Side-chain changes in a nanobody directed at a bacterial VOC domain-containing protein

The site on this VOC domain-containing protein poses a mixed chemical problem: its strands place glutamates beside hydrophobic side chains, and its loops present polar groups and a tryptophan. A binder must cover the nonpolar surface while giving partners to the charges and hydrogen-bonding groups around it. All structures and binding effects described here are computed, not measured.

Target sequence: MTNRKYEYVASCNGHFEIALRVENFQEVDKTYQKLIDFGATSILEPTTEPWGQRTCYISDPEGNLVEIGSFNKD

Starting nanobody: QVQLVESGGGLVRPGGSLRLSCAASGSLLTILIGGWYRQAPGKQRELVARITRGGSANYADSVKGRFTISRDNAKNAVYLQMNSLKPEDTAVYYCNAIIDAGDIRMYWGQGTQVTVSS

In silico complex, binder last:
């Protein structure tokens, strides 16, 4: 159980949010697929946002939200 | 049972303002990520703004400086303040959110029409 401040505050259902920053767009897609292969649930497939970040969202097997993103195209 | 309900659309003159609201109905839920998309006739739906649980916001270049996304966690609501509206902003605006209601899922509202008449 975490006692951290608002950056670790669980949702009303006891889940946390995690942000992973990876090296480039290709690593976003690779990490996404690796996590799906290991049992994560897809929430948003990798997409390049209008502000230049490639982003996806998954839910890990414990129910936490994981954002995977990068601003580096190459 | 979670539903996103948008409101606040309408007809406005160029240079005017509108405030869109999106409320998540249901109990024991947390909006993790909130967002607004829009779709003009004959065009693809486009992401306009997104806000994280901690309040970090990002915007499409076409609206940066004019639109502000915000959230009220106590009300389970996400807002889009649209200032300096242009005819090019005419579209159906859709609320979109990633919500933890036991399971984490992405939800869409049914949309609200915004019309900016020149």
């Amino acid at each position: 159980m975490t006692n951290r401040k608002y950056e670790y505050v669980a949702s009303c259902n006891g889940h946390f949010e995690i942000a992973l920053r990876v090296e480039n767009f290709q690593e976003v897609d690779k990490t996404y697929q690796k996590l799906i292969d290991f049992g994560a649930t897809s929430i948003l497939e990798p997409t390049t946002e209008p502000w230049g970040q490639r982003t996806c969202y998954i839910s890990d097997p414990e129910g936490n939200l994981v954002e995977i993103g990068s601003f580096n195209k190459d | 049972q979670v539903q996103l309900v948008e409101s606040g659309g309408g007809l406005v003159r160029p240079g005017g303002s509108l405030r869109l609201s999106c409320a998540a109905s249901g109990s024991l839920l947390t909006i993790l990520i909130g967002g607004w998309y829009r779709q003009a006739p004959g065009k693809q739906r486009e992401l306009v703004a997104r806000i994280t649980r901690g309040g970090s916001a990002n915007y499409a270049d076409s609206v940066k400086g004019r639109f502000t996304i915000s959230r009220d966690n106590a009300k389970n609501a996400v807002y889009l303040q649209m200032n300096s509206l242009k005819p090019e902003d005419t579209a159906v605006y859709y609320c979109n959110a990633i919500i933890d209601a036991g399971d984490i899922r992405m939800y869409w509202g049914q949309g609200t029409q915004v019309t900016v008449s020149s």

Numbering is sequential along each chain, not by an antibody scheme. In the starting model, the binder's CDR1 and CDR3 meet the target's Ser11–His15 loop and a strand surface that includes Ile43, Tyr57 and Leu65. CDR2 and nearby framework residues meet target Glu49, Pro50 and Trp51. Every change is made in the binder, and each trial is compared with the parent sequence, the best design up to that point.

Trial 1. Consider p.Leu28Asp/p.Thr30Ser/p.Ile104Thr, which is predicted to worsen binding greatly. In the parent, CDR1 residues Leu28 and Thr30 hydrogen-bond to target Asn13 and Cys12, respectively, and Ile104 in CDR3 lies against target Ile43, Asn64 and Leu65. The variant cannot be placed reliably, so its contacts are unknown. Loss of nonpolar surface is a plausible cause, and the parent is kept.

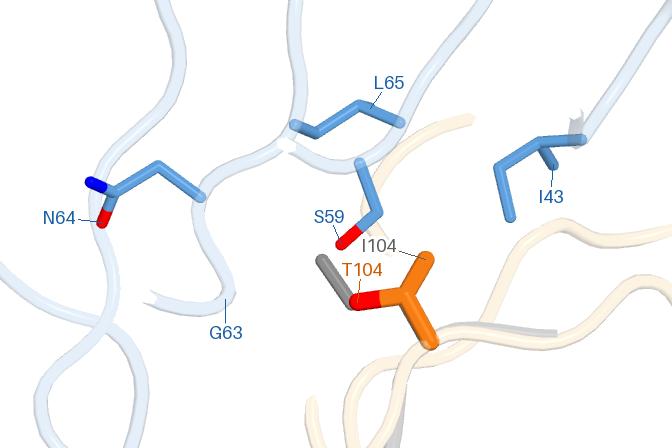
The p.Ile104Thr change near target Ile43, Asn64 and Leu65, with the variant overlaid on the parent's pose (old side chain gray, new orange, target residues blue). The close-ups each come from a single predicted structure, whose polar contacts are dashed; the text follows the consensus of the predictions, so the two can differ.

Trial 2. The CDR1 changes p.Leu28Glu/p.Leu32Met/p.Ile33Val may render the binder more potent than the parent, according to the prediction. Met32 keeps leucine's contacts with target Glu17 and Leu65 and also reaches Ser11 and Phe16. Val33 still rests on target Tyr57, which binder Arg50 now touches too, while Glu28 gives up a backbone hydrogen bond to target Asn13. Flexible methionine may fit this uneven surface better, although its effect is not isolated. This variant becomes the parent sequence.

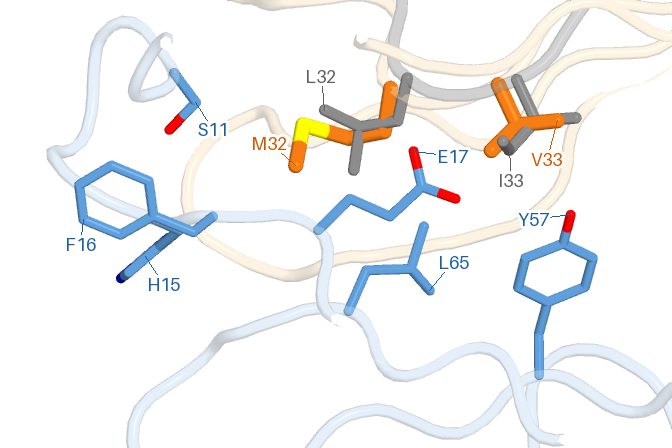
The p.Leu32Met/p.Ile33Val changes with target Ser11, Phe16, Glu17, Tyr57 and Leu65.

Trial 3. With p.Val33Met/p.Tyr59Phe, the binder is predicted to bind more weakly than the parent. Met33 sits on target Tyr57 as valine does, and CDR2 position 59 only grazes target Trp51 with either ring. However, binder Met32 loses target Phe16, and binder Arg50 loses Tyr57. The longer side chain at 33 may disturb its neighbours, and neither change is retained.

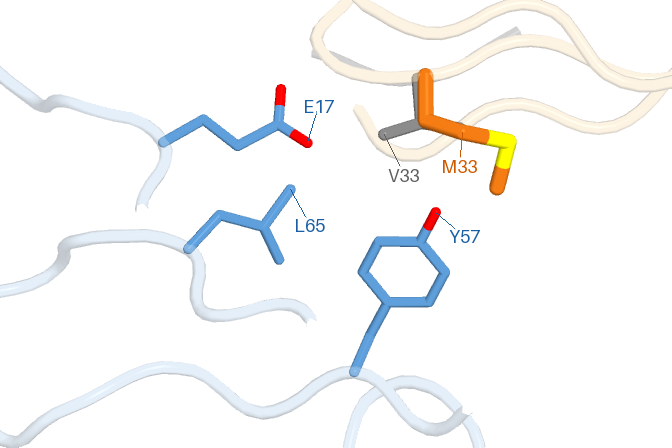
The p.Val33Met change beside target Glu17, Tyr57 and Leu65.

Trial 4. Consider p.Asn58Ser/p.Ile104Val, which tends to worsen modelled binding. Ser58 in CDR2 preserves the contact with target Trp51. Valine, one carbon shorter than isoleucine, only brushes target Ile43 and Leu65 and no longer lies against Asn64. Looser hydrophobic packing is the likelier explanation, and the parent stands.

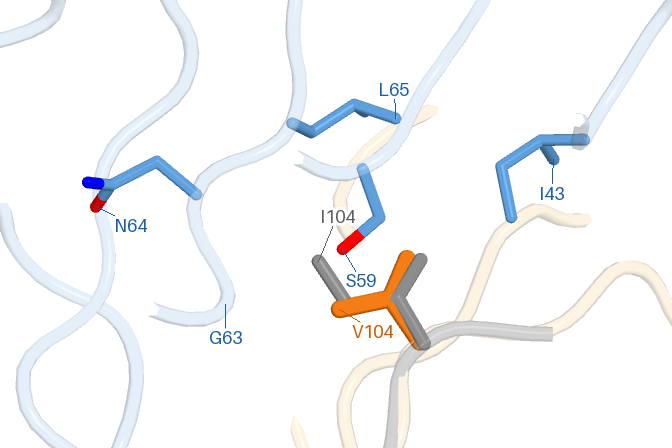
The p.Ile104Val change facing target Ile43, Asn64 and Leu65.

Trial 5. The pair p.Leu29Tyr/p.Asp100Gly may render the binder less potent in the model. Position 29 in CDR1 is peripheral before and after. Asp100 in CDR3 hydrogen-bonds to target Ser11, Asn13 and His15, a network that glycine cannot supply. Binder Thr30 also loses its hold on target Ser11 and Cys12, suggesting that the aspartate helps seat both binder loops. The changes are dropped.

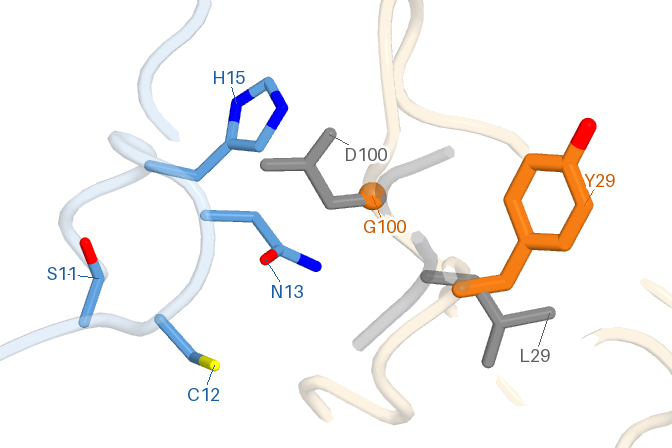
The p.Leu29Tyr/p.Asp100Gly changes at target Ser11, Cys12, Asn13 and His15.

Trial 6. The variant p.Met32Ser/p.Asn58Phe/p.Tyr59Leu is expected to bind far more weakly than the parent. Ser32 hydrogen-bonds to target Glu17 but surrenders methionine's packing against Ser11, Phe16, Glu17 and Leu65. Phe58 still contacts target Trp51, and Leu59 remains marginal. The new bond probably repays little of the lost packing, although the ring at 58 may also be costly. The parent is unchanged.

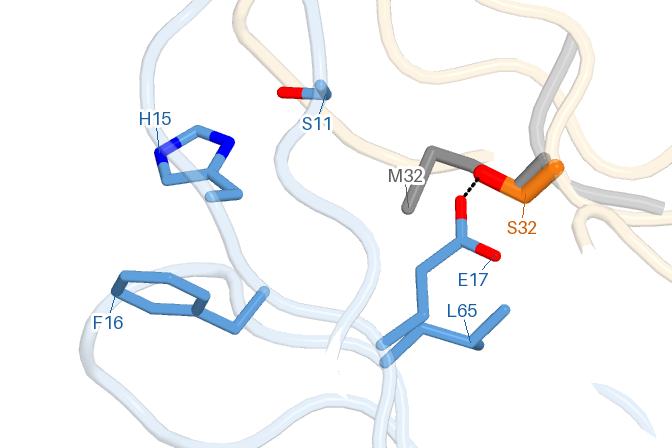
The p.Met32Ser change among target Ser11, Phe16, Glu17 and Leu65.

Trial 7. Consider p.Tyr59Lys/p.Asp100Glu, which is computed to worsen binding. Glu100 keeps the hydrogen bonds to target Ser11, Asn13 and His15, and Lys59, like tyrosine, scarcely meets the target. Binder Met32 loses target Ser11, perhaps because the longer acid shifts the loop, but the contacts do not clearly explain the result. Neither change is kept.

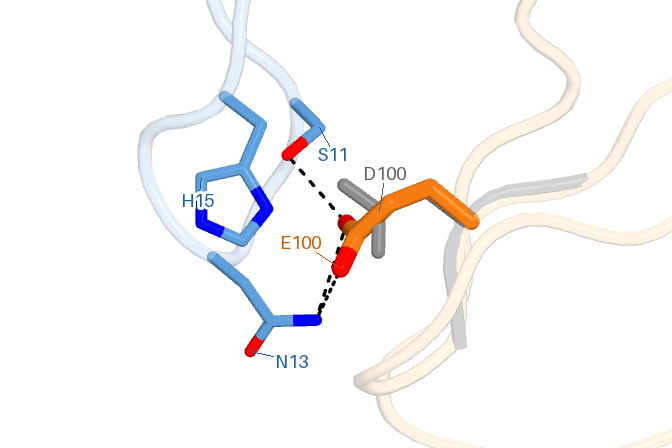
The p.Asp100Glu change with target Ser11, Asn13 and His15.

Trial 8. The CDR2 changes p.Thr52Gly/p.Gly54Ser may leave the binder about as potent as the parent, as modelled. Thr52 only skims target Glu17, and glycine has no stable contact. Position 54 trades a faint contact with target Glu7 for one with Lys5. These small residues apparently contribute little, and the parent is retained.

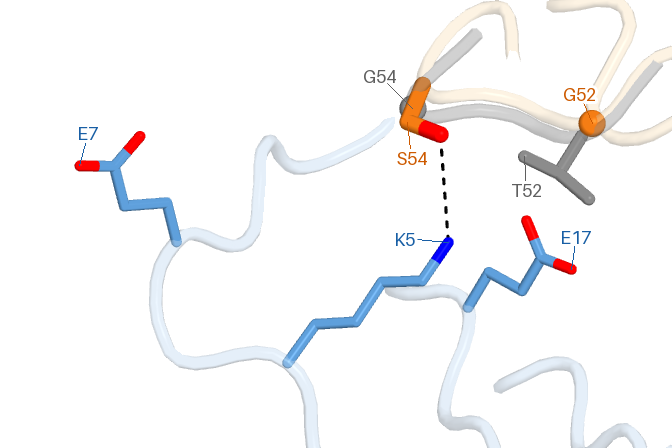
The p.Thr52Gly/p.Gly54Ser changes near target Lys5, Glu7 and Glu17.

Trial 9. With p.Arg50Ile/p.Asn58Met/p.Gly102Ser, predicted binding is far weaker. In the parent, Arg50 in CDR2 forms a salt bridge with target Glu49 and lies against Trp51 and Tyr57. Asn58 also meets target Trp51, while Gly102 in CDR3 hardly touches the target. No dependable complex emerges for the variant. Isoleucine cannot pair with a glutamate, which may account for part of the loss. The parent stays.

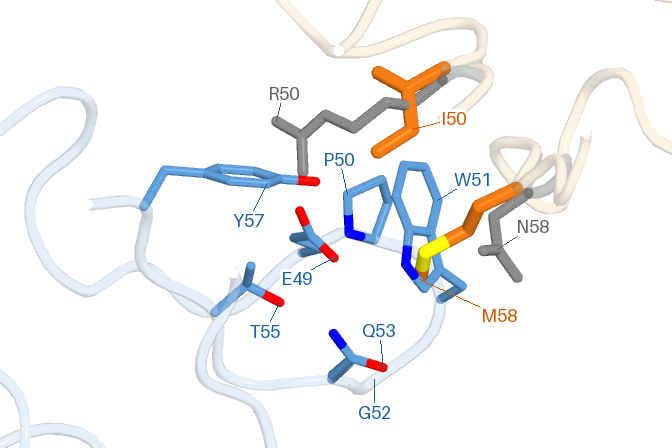
The p.Arg50Ile/p.Asn58Met changes near target Glu49, Trp51 and Tyr57, with the variant overlaid on the parent's pose.

Trial 10. Consider p.Thr52Lys/p.Tyr59Met, which is predicted to improve binding. Lysine extends from a nearly idle position to form a salt bridge with target Glu67, despite approaching the like charge of target Arg21. Met59, like tyrosine, stays at the fringe of target Trp51. Binder Glu28 and Asp100 gain backbone hydrogen bonds to target Asn13, while binder Met32 loses Phe16 and binder Arg53 loses contacts with Glu17. The new ion pair is the most plausible source of the gain, though it is not tested alone. This variant becomes the parent sequence.

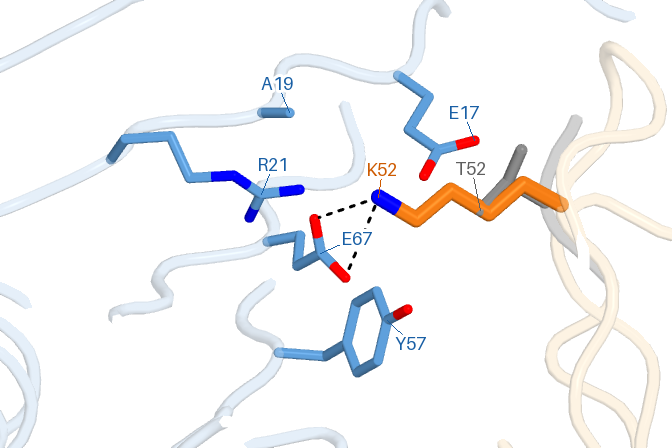
The p.Thr52Lys change with target Glu17, Arg21 and Glu67.

Trial 11. The changes p.Arg53Pro/p.Ile98Val/p.Ala101Val may render the binder less potent, by prediction. Arg53 in CDR2 hydrogen-bonds to the backbone of target Val9 and Ala10, whereas proline has no donor and merely rests on Val9 and Glu17. In CDR3, Val98 keeps target Ile43 and Leu65 but falls short of Tyr57, and position 101 stays peripheral. Either loss could explain the decline, and the parent is kept.

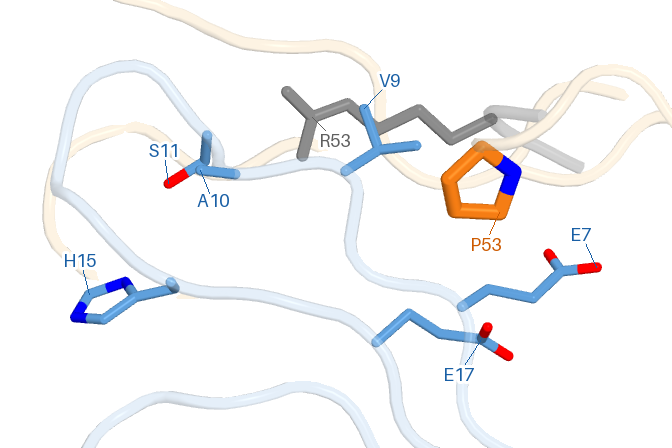
The p.Arg53Pro change beside target Val9, Ala10 and Glu17.

Trial 12. The variant p.Arg50Lys/p.Ile98Thr/p.Gly102Pro is computed to bind more weakly than the parent. Lys50 retains target Glu49 and Trp51, and adds a salt bridge to Glu67 and a hydrogen bond to Tyr57. Pro102 settles against target Asn13. Thr98, however, keeps only Leu65 of isoleucine's target partners, losing Ile43 and Tyr57. A smaller, polar residue on this hydrophobic patch may outweigh the added contacts, and the changes are discarded.

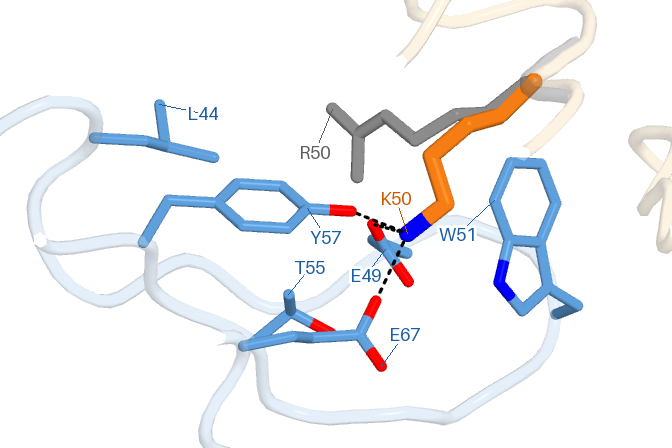
The p.Arg50Lys change with target Glu49, Trp51, Tyr57 and Glu67.

Trial 13. Consider p.Gly54Pro/p.Asn58Ile, which greatly worsens predicted binding. Pro54 loses glycine's faint contact with target Glu7, and Ile58 still meets target Trp51. Binder Lys52 gains a salt bridge to target Glu17, while binder Arg53 loses its hydrogen bond to Val9. These shifts seem too small for the effect, though proline may strain the CDR2 turn. The parent stands.

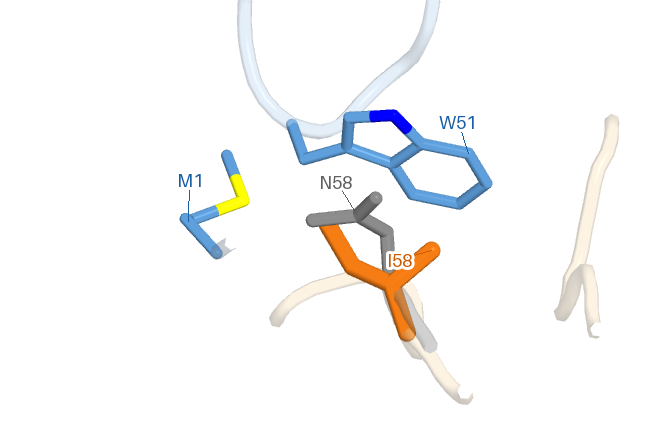
The p.Asn58Ile change near target Met1 and Trp51.

Trial 14. In the model, p.Leu29Tyr/p.Arg50Tyr/p.Lys52Arg may render the binder far less potent. Tyr50 keeps the contact with target Trp51 but forfeits the salt bridge to Glu49. Arg52 still pairs with target Glu67, now touching Tyr6 and approaching the positive Arg4, while Tyr29 remains peripheral. As in trial 9, the result is consistent with a need for positive charge at 50. None of the changes is carried forward.

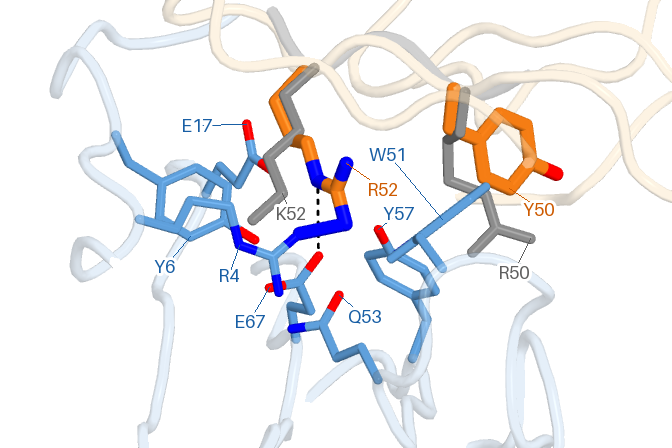
The p.Arg50Tyr/p.Lys52Arg changes with target Arg4, Tyr6, Trp51 and Glu67.

Trial 15. With p.Val33Tyr/p.Asn58Trp, the binder is expected to bind far more weakly. Tyr33 stays on target Tyr57, and Trp58 adds target Pro50 to the existing Trp51 contact. Meanwhile, binder framework residues Leu47 and Ala60 lose target Glu49 and Pro50, respectively. The bulky rings may wedge the surfaces apart, and the parent is retained.

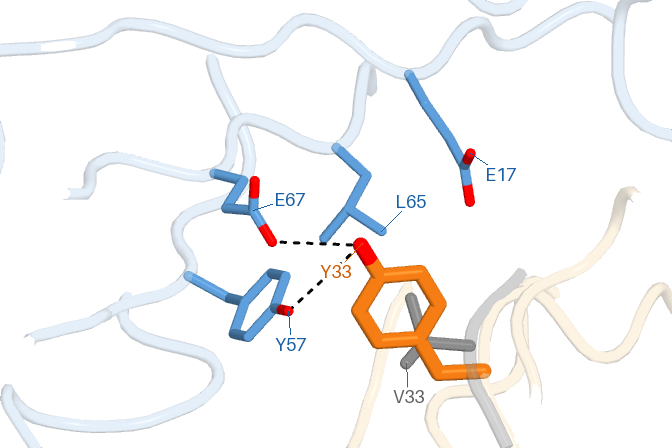
The p.Val33Tyr change near target Glu17, Tyr57, Leu65 and Glu67.

Trial 16. Consider p.Asn58Phe/p.Gly102Phe/p.Ile104Ser, which is predicted to worsen binding greatly. Rings replace Asn58, beside target Trp51, and Gly102, at the edge of target Asn13 and His15. Serine removes the hydrophobic side chain that covers target Ile43 and Leu65. The variant's placement is too uncertain to assign contacts, but crowding and lost packing are both plausible. The parent is kept.

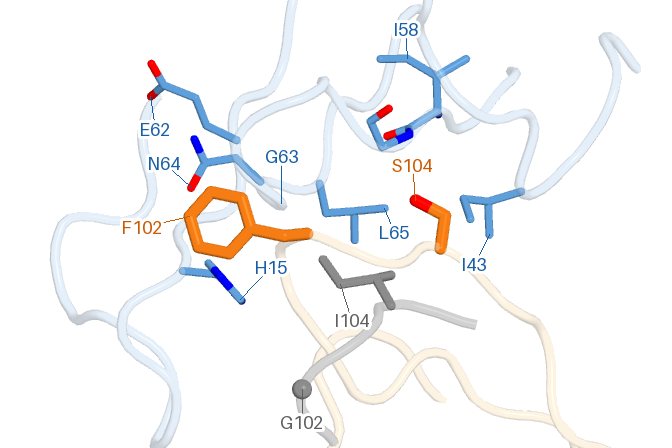
The p.Gly102Phe/p.Ile104Ser changes near target His15, Ile43, Asn64 and Leu65, with the variant overlaid on the parent's pose.

The best design overall comes from trial 10 and carries p.Leu28Glu/p.Leu32Met/p.Ile33Val/p.Thr52Lys/p.Tyr59Met. It is predicted to bind more strongly than the starting nanobody, and its interface is modelled with confidence.

Final sequence: QVQLVESGGGLVRPGGSLRLSCAASGSELTIMVGGWYRQAPGKQRELVARIKRGGSANMADSVKGRFTISRDNAKNAVYLQMNSLKPEDTAVYYCNAIIDAGDIRMYWGQGTQVTVSS

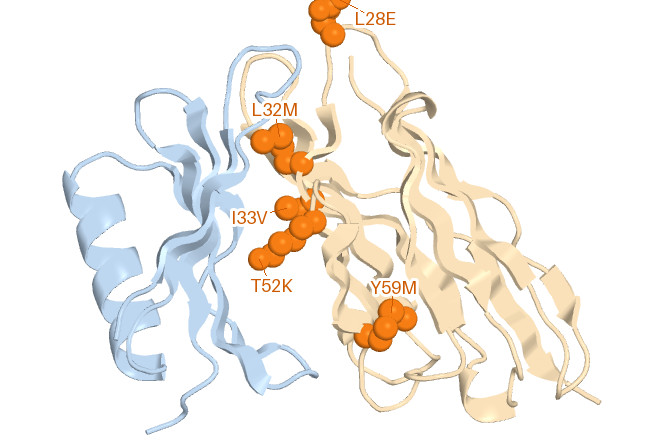
The whole final complex, with the target pale blue, the binder pale orange and side chains that differ from the start shown as orange spheres.

Because every trial combines changes, the preferences at single positions are inferences. The predictions favor a binder that covers target Ile43, Tyr57 and Leu65 with aliphatic side chains: isoleucine at 98 and 104, methionine at 32 and a compact valine at 33. Around this patch, they favor positive residues facing the target's glutamates, with binder Arg50 at Glu49 and binder Lys52 at Glu67. The target's Val9–His15 loop is best served by hydrogen-bonding partners, namely binder Thr30, Arg53 and the short acid Asp100. Beside target Trp51, they favor keeping binder Asn58, since every variant that replaces it fares worse. The changes to avoid are smaller or polar residues at 32, 98 and 104, loss of charge at 50, proline at 53 or 54, and added bulk at 33 or 58.